Scientist: What kind of surface does this minibinder cover on the DUF3291 domain-containing protein from Rhodobacterales?

The target is: MHLAEFNRGILRHDWDDPRLAEFTDNLDRVNAVAARSRGFVWMMPPDQMEAAQTDPGSPLGPDPRLASTLSVWTDARALHDFAFRSVHRRFFDRRDAWFAPQPGPRLVLWHVPEGHRPDAAEAADRMARLARDGASDRAFGWDWLRARGEID

The starting binder is: SELERQKEAALDELEAIWKRIEDDFLRKLDEAEALGQSGAGEAERARVHAEFERQMAALNALYEEVMDWYEEQIALAQ

The predicted pose of the binder on its target:
């Protein structure tokens, strides 16, 4: 089994607003490092994610201020090692300047068969399950994995 | 406060080092991939990954020490 990760936020401002520059200027580097990291398998291409966020009838939208990432990793430790570097703490603490408050989770994890590449509808369903039911083996967050000893 | 401003300046410096480490990682991997899929190319990609992980571990540890020190000083000043 591989691990799927979906995160989303709703930006406080339009994508081209200078108040988002610190966030938007760093996206390409973060994605390039992720794609070259140990355990990375796949990420939904940005143009497909944009369509899933903005097209009429799309499972995530339409909302032009959505900022989402959907990726697959070989295992939870690989993703955790990438995502939870201590230098990222300050970046995460600054998220409130960039993202509006939102109800429910910002992140959902779930297991997928090797070779499976989830689409936006699957990711939306998993996030809805987590929000509605809390963490389970069908949809979970980092605390659920940590409680099972799968990460430190 | 002055301590909070000093903390932010120190963290700005560490973030600059972080970005340099990431940029070096990406550049060195591009250089290693130009060697092709040979055993030498594979060995170089492995070396670059190991170096990156060592550099990031050291930076993460330093970041935690700087954060902890300033948070302690700010708490003591209150």
């Amino acid at each position: 089994m591989h691990l799927a990760e979906f995160n989303r936020g709703i930006l406080r401002h339009d994508w081209d607003d200078p108040r988002l520059a610190e966030f938007t200027d760093n996206l390409d580097r973060v994605n390039a490092v992720a794609a070259r990291s140990r355990g990375f398998v796949w990420m939904m291409p940005p143009d497909q994610m944009e369509a899933a966020q903005t097209d009429p009838g799309s499972p995530l939208g339409p909302d032009p201020r959505l900022a989402s990432t959907l990726s697959v990793w070989t295992d939870a430790r690989a993703l955790h090692d990438f995502a939870f570097r201590s230098v990222h703490r300050r970046f995460f603490d600054r998220r409130d300047a960039w993202f509006a408050p939102q109800p429910g989770p910002r992140l959902v994890l779930w297991h997928v068969p090797e070779g499976h590449r989830p689409d936006a509808a699957e990711a939306a369903d998993r996030m809805a399950r987590l929000a509605r039911d809390g963490a389970s083996d069908r949809a979970f967050g980092w605390d659920w994995l940590r409680a099972r000893g799968e990460i430190d | 406060s002055e301590l909070e401003r000093q903390k932010e300046a120190a963290l700005d410096e560490l973030e600059a080092i972080w970005k340099r480490i990431e940029d070096d990682f990406l550049r060195k991997l591009d250089e290693a991939e130009a060697l092709g899929q040979s055993g030498a190319g594979e060995a170089e990609r492995a070396r670059v990954h190991a170096e990156f992980e060592r550099q990031m571990a050291a930076l993460n540890a330093l970041y935690e020490e700087v954060m902890d020190w300033y948070e302690e000083q700010i708490a003591l000043a209150q």

Colleague: Its two helices lie across an arginine-rich patch of helices and loops, interspersed with nonpolar side chains. The structures and binding effects are all model predictions, so experiments might show something different. Each variant is built on, and compared with, the best design so far, called the template.

Scientist: Binder Leu11 rests against target Arg90. What does Leu11→Asp do?

Colleague: Predicted binding is essentially unchanged, so the template stays. Aspartate keeps the contact and adds a salt bridge, but the binder's Glu8, Asp12 and Glu15 already pair with that arginine, so another acid may be redundant.

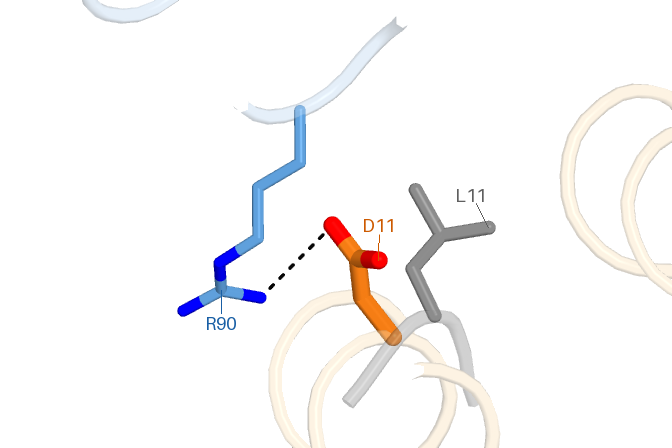
Leu11→Asp, with the old side chain gray, the new one orange and target Arg90 blue. These views use one predicted model apiece and draw its polar contacts as dashes; only those that persist from model to model count as bonds in the text.

Scientist: Binder Leu26 sits on target Ala32 and Val33. How about Leu26→Tyr?

Colleague: That variant ranks far lower and is dropped. It has no reliable predicted placement, so I can only infer that tyrosine is too bulky or polar for this small nonpolar patch.

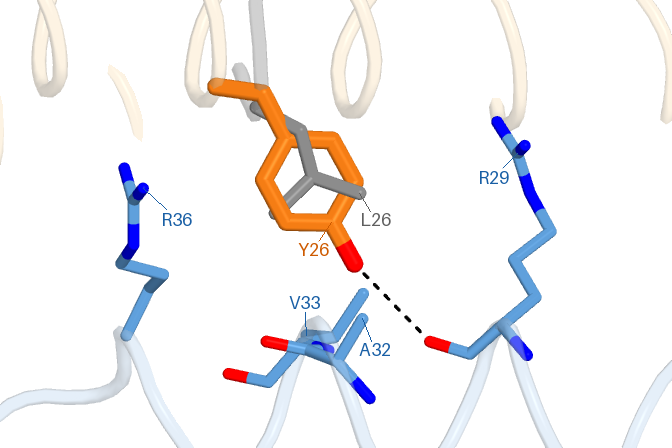
Leu26→Tyr beside target Arg29, Ala32, Val33 and Arg36.

Scientist: And Lys19→Pro? The lysine lies against target Arg29, positive beside positive.

Colleague: Predicted affinity is higher, and this becomes the template. Proline still touches the arginine, while binder Trp18 gains a hydrogen bond to target His88 and contact with Phe91. Proline usually strains a helix, but relief from charge repulsion probably outweighs that here.

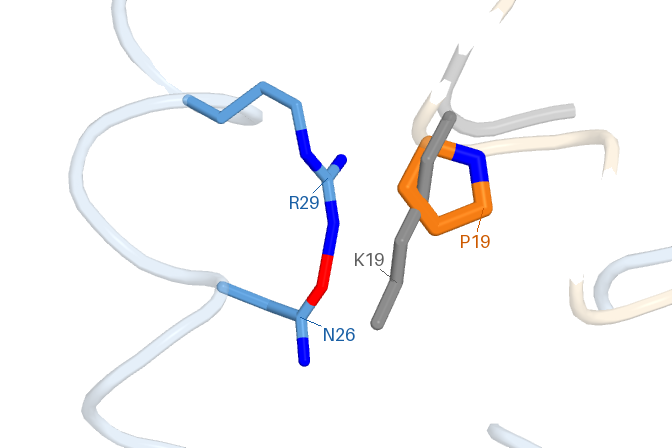
Lys19→Pro near target Asn26 and Arg29.

Scientist: Binder Met56 leans on target Arg85. What happens with Met56→Ser?

Colleague: Predicted binding is reduced, so methionine stays. Serine still reaches the arginine, but binder Leu11 loses target Arg90, and binder Trp18 loses target Phe91. The longer side chain may help seat the whole binder.

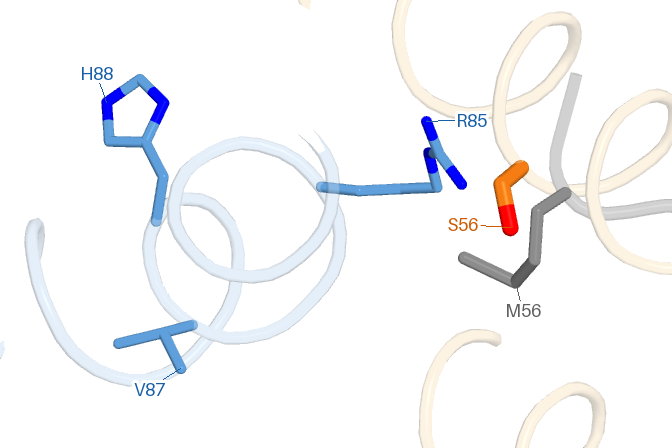
Met56→Ser with target Arg85, Val87 and His88.

Scientist: What about Glu15→Leu? The glutamate forms salt bridges with target Arg90 and Arg94.

Colleague: It ranks about level and isn't adopted. Leucine touches Arg90 without either bridge, while binder Asp12 picks up Arg94, which may compensate.

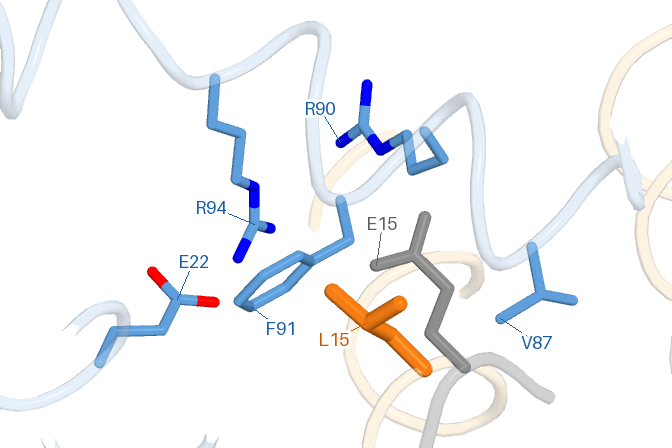
Glu15→Leu among target Glu22, Val87, Arg90, Phe91 and Arg94.

Scientist: Binder Phe25 covers target Val33 and Arg36, and binder Asp30 pairs with that arginine. How does Phe25→Gln/Asp30→Tyr fare?

Colleague: Predicted affinity is far lower, and neither change is kept. No dependable arrangement of the complex emerges. Removing both nonpolar packing and a charge partner around Arg36 is a plausible cause, though their shares can't be separated.

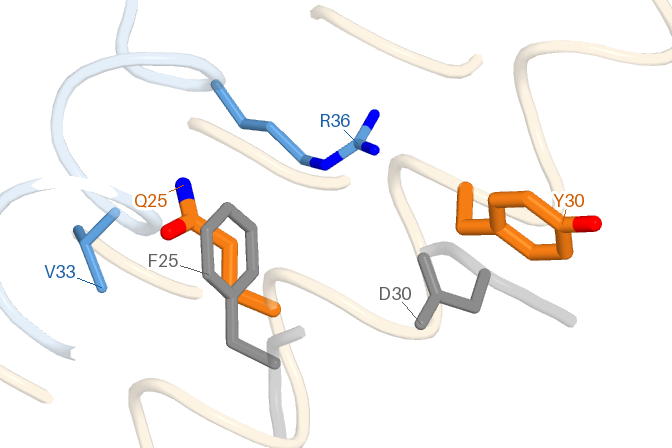
Phe25→Gln/Asp30→Tyr beside target Val33 and Arg36.

Scientist: Take Phe25→Ile/Glu33→Lys/Phe52→Gly. Both phenylalanines touch target Val33, Phe25 also meets target Arg36, and the glutamate bridges to that arginine.

Colleague: The variant ranks much lower, leaving the template as it is. Its position on the target is uncertain. Lysine could repel the arginine, glycine could leave a cavity and loosen the helix, and isoleucine could fit poorly, but no single cause is isolated.

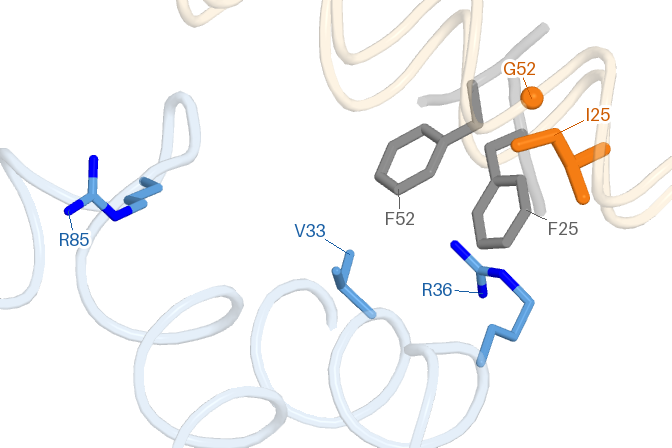
Phe25→Ile and Phe52→Gly with target Val33, Arg36 and Arg85.

Scientist: What does Glu33→Asp do alone, shortening that same partner of target Arg36?

Colleague: Predicted binding is improved, and aspartate joins the template. The salt bridge persists, while a hydrogen bond from binder Leu26's backbone to the arginine disappears. The contacts don't explain the gain; perhaps the shorter acid gives up less flexibility on pairing.

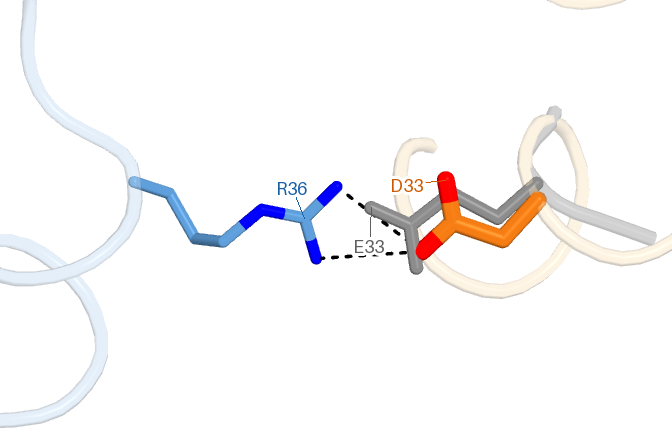
Glu33→Asp next to target Arg36.

Scientist: And Ala46→Glu/Tyr63→Phe? The alanine has no consistent target contact, and the tyrosine lies on target Ser86 and Val87.

Colleague: This ranks higher, and both changes carry forward. Glu46 makes no lasting contact either, while Phe63 keeps its neighbors and adds target Arg90. Binder Glu8 also gains a backbone hydrogen bond to that arginine. The ring's packing may help, as may extra negative charge near a positive surface, but neither can be credited alone.

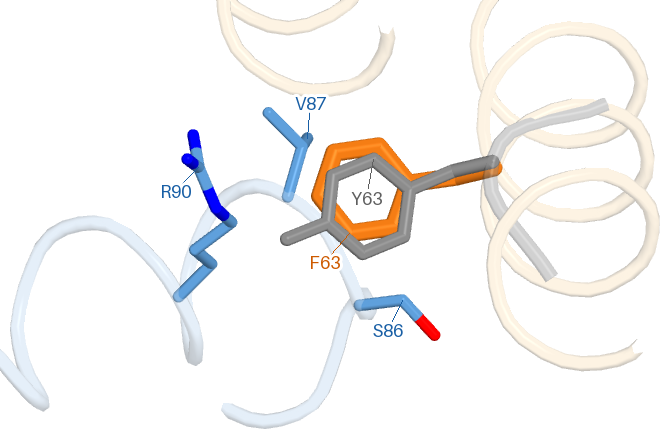
Tyr63→Phe with target Ser86, Val87 and Arg90.

Scientist: Binder Leu11 still rests on target Arg90. What comes of Leu11→Glu?

Colleague: Predicted affinity is lower, so leucine remains. Glutamate bridges to the arginine, but binder Glu8 loses both its salt bridge and its backbone hydrogen bond there. As with aspartate, an added acid seems to bring no net benefit where others already compete.

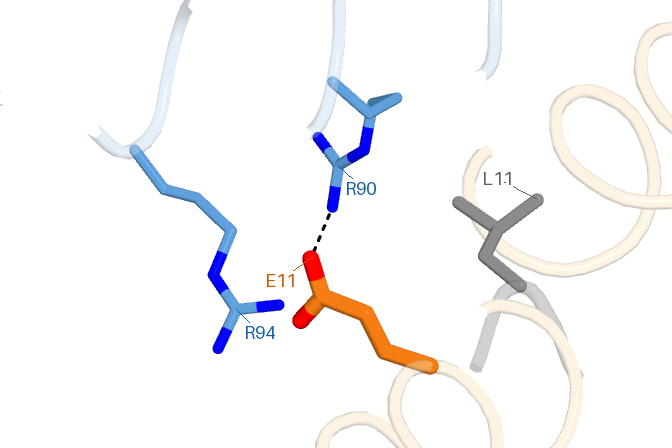
Leu11→Glu near target Arg90 and Arg94.

Scientist: Then what of Glu8→Gln, given that glutamate's salt bridge and backbone hydrogen bond to target Arg90?

Colleague: Predicted binding is about the same, and the template keeps glutamate. Glutamine preserves the backbone bond and replaces the bridge with a hydrogen bond, suggesting that a neutral polar partner suffices here.

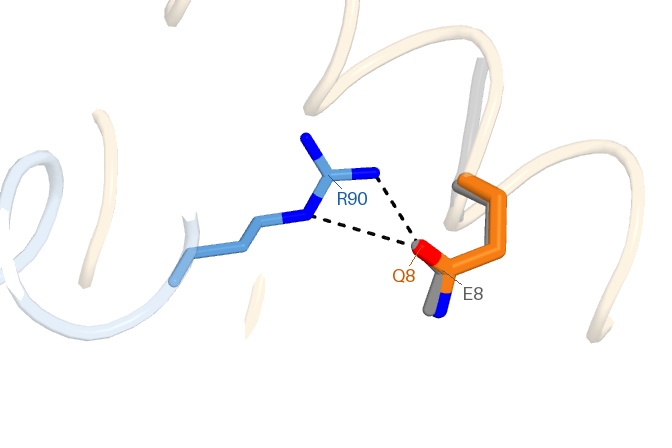
Glu8→Gln beside target Arg90.

Scientist: Binder His49 hydrogen-bonds to target Arg36's backbone, and binder Phe63 contacts target Ser86, Val87 and Arg90. How does His49→Glu/Phe63→Gln compare?

Colleague: It ranks far lower and is set aside. Glu49 has no stable contact, and Gln63 touches only target Arg89. Losing the backbone bond together with the aromatic packing probably loosens the second helix's hold, though either change might dominate.

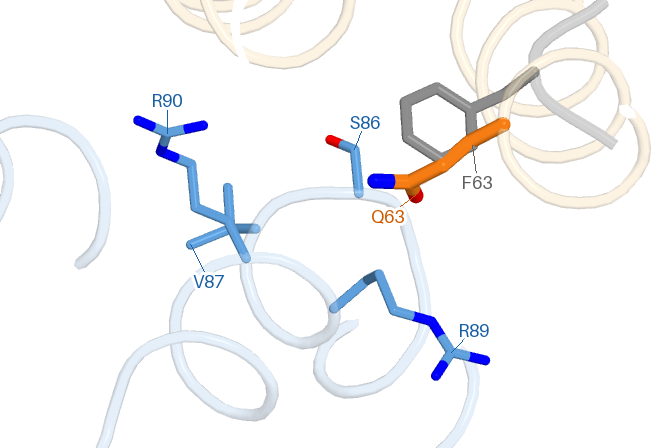
Phe63→Gln among target Ser86, Val87, Arg89 and Arg90.

Scientist: Binder Asp12 makes a salt bridge with target Arg90. What about Asp12→Trp?

Colleague: Predicted binding is reduced, and aspartate stays. Tryptophan only grazes target Glu22, Arg90 and Arg94, and binder Glu8 loses its backbone hydrogen bond. The large ring apparently finds too little packing to repay the lost charge pair.

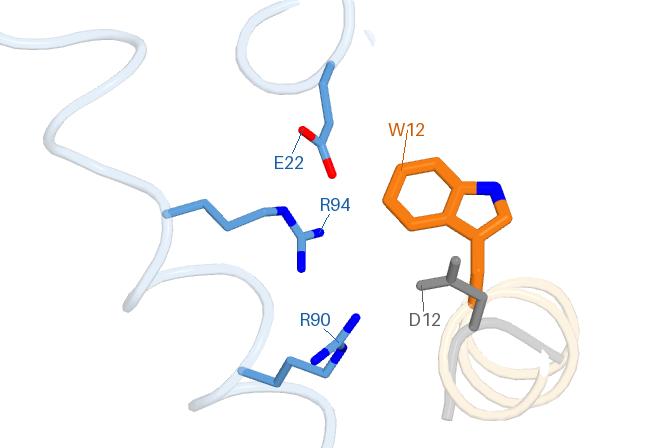
Asp12→Trp near target Glu22, Arg90 and Arg94.

Scientist: How does Glu15→Leu fare on the present template? The glutamate now touches target Val87 and Phe91, bridges to Arg90 and Arg94, and sits near the target's like-charged Glu22.

Colleague: Here it ranks lower and is discarded. Leucine contacts only Phe91. Binder Asp12 again picks up Arg94, but binder Glu8 loses its backbone bond and binder Phe63 leaves target Ser86. Compensation seems less complete now, so a change tolerated in one template can be costly in another.

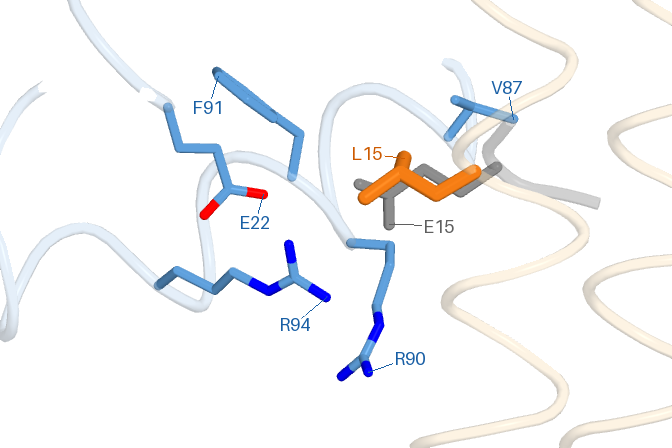
Glu15→Leu with target Glu22, Val87, Arg90, Phe91 and Arg94.

Scientist: Consider Phe25→Tyr/Ala50→Glu/Glu53→Asp. The phenylalanine lies over target Val33 and Arg36, while the other two just brush target Arg38.

Colleague: Predicted affinity is lower, so none is kept. Tyr25 retains the packing and hydrogen-bonds to Arg36's backbone, Asp53 bridges to Arg38, and Glu50 hardly reaches it. Binder His49, however, loses its own bond to that backbone. The tyrosine may displace it, although the changes aren't tested separately.

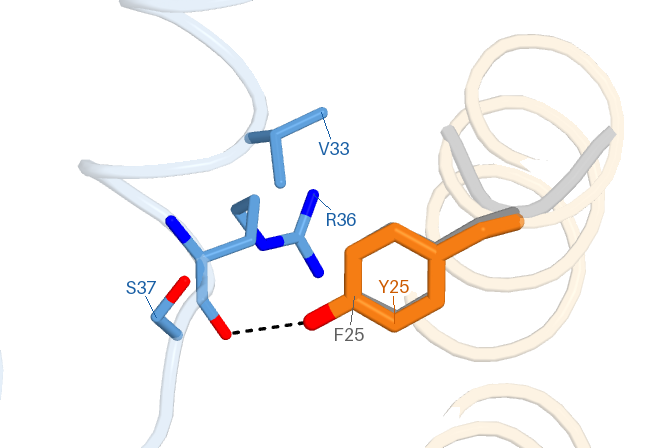
Phe25→Tyr beside target Val33, Arg36 and Ser37.

Scientist: What about Trp18→Tyr/Phe63→Tyr/Met67→Lys? The tryptophan touches target Val30, Val87, His88 and Phe91, the phenylalanine touches Ser86, Val87 and Arg90, and the methionine has no regular partner.

Colleague: The combination ranks higher and becomes the template. Tyr18 touches only His88. Tyr63 now lies along target Arg89, Arg90 and Asp93, hydrogen-bonding to the latter two, and Lys67 also meets Asp93. Binder Glu8 gains a bridge to target Arg94. These polar contacts may outweigh the lost packing, but the gain belongs to the set, since tyrosine at 63 had different partners in the starting design.

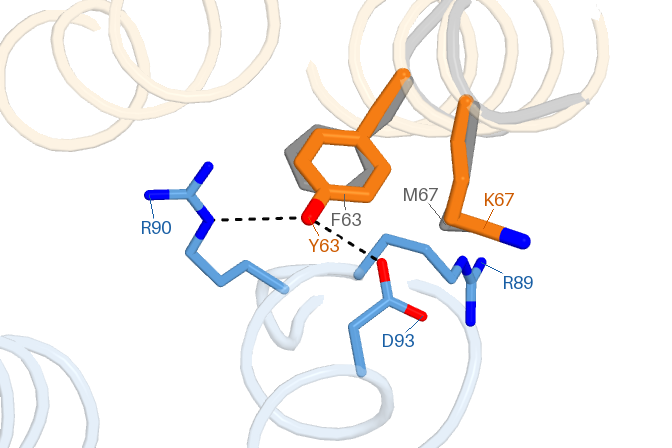
Phe63→Tyr and Met67→Lys with target Arg89, Arg90 and Asp93, the old binder laid onto the new pose.

Scientist: And Leu29→Asp/Tyr63→Gln? The leucine rests on target Arg36, and the tyrosine holds those contacts with target Arg89, Arg90 and Asp93.

Colleague: Predicted binding is greatly reduced, so the template stands. The binder can't be placed with confidence. It probably loses packing at both ends of the interface. Both variants with Gln63 rank far lower, though each carries another change.

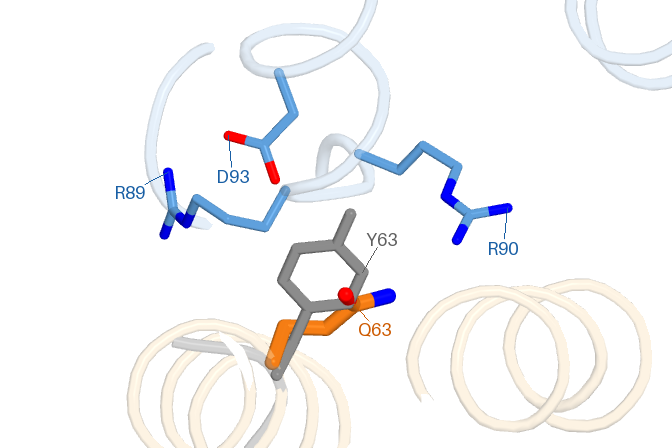
Tyr63→Gln with target Arg89, Arg90 and Asp93, the variant laid onto the earlier design's pose.

Scientist: How about Leu35→Gln/Ala50→Asp/Ala57→Glu? Binder Ala50 skims target Arg38, and the others have no sustained contact.

Colleague: Predicted affinity is roughly unchanged, and the changes aren't retained. Asp50 bridges to Arg38 and Glu57 to target Arg85, while Gln35 remains without a partner. Such bridges may be too exposed to water to add much.

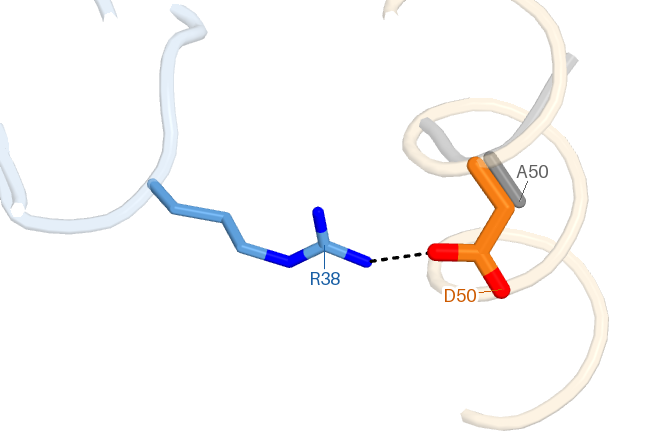
Ala50→Asp next to target Arg38.

Scientist: Which design ranks highest overall?

Colleague: The one carrying Trp18→Tyr/Lys19→Pro/Glu33→Asp/Ala46→Glu/Met67→Lys, with position 63 back at tyrosine. It ranks far higher than the start, and its interface is predicted with confidence.

Its sequence is: SELERQKEAALDELEAIYPRIEDDFLRKLDEADALGQSGAGEAERERVHAEFERQMAALNALYEEVKDWYEEQIALAQ

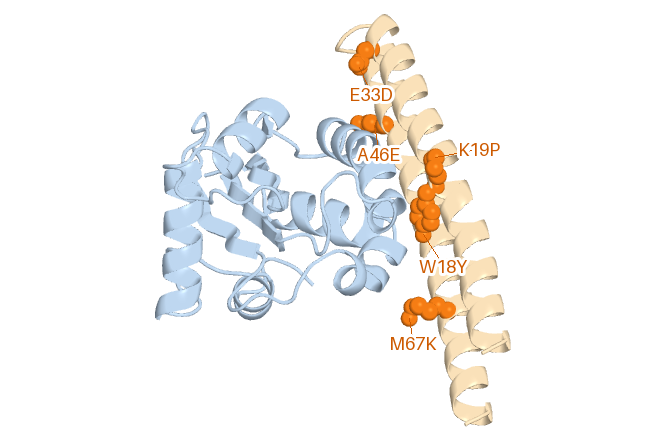
The whole final complex, target pale blue and binder pale orange, with side chains that differ from the start as orange spheres.

Scientist: So what does this target want from a binder?

Colleague: Around target Ala32, Val33 and Arg36, the predictions favor nonpolar packing from binder Phe25, Leu26, Leu29 and Phe52. Binder Asp30 and Asp33 pair with that arginine's charge, and His49 bonds to its backbone. Several of these are changed only in groups, so their individual weights are uncertain. Facing target Arg29, uncharged proline is preferred to lysine at binder position 19, and position 56 prefers methionine to serine.

Near target Arg90 and Arg94, they favor acids at binder positions 12 and 15, with glutamate or glutamine at 8. Position 63 suits an aromatic ring, with tyrosine reaching target Asp93 when accompanied by binder Tyr18 and Lys67.

They argue against tyrosine at 26, tryptophan at 12 and combinations that strip out the aromatic packing. Extra salt bridges are no guarantee either: even on this arginine-rich surface, new ones leave predicted binding unchanged or reduced when they duplicate or displace existing contacts.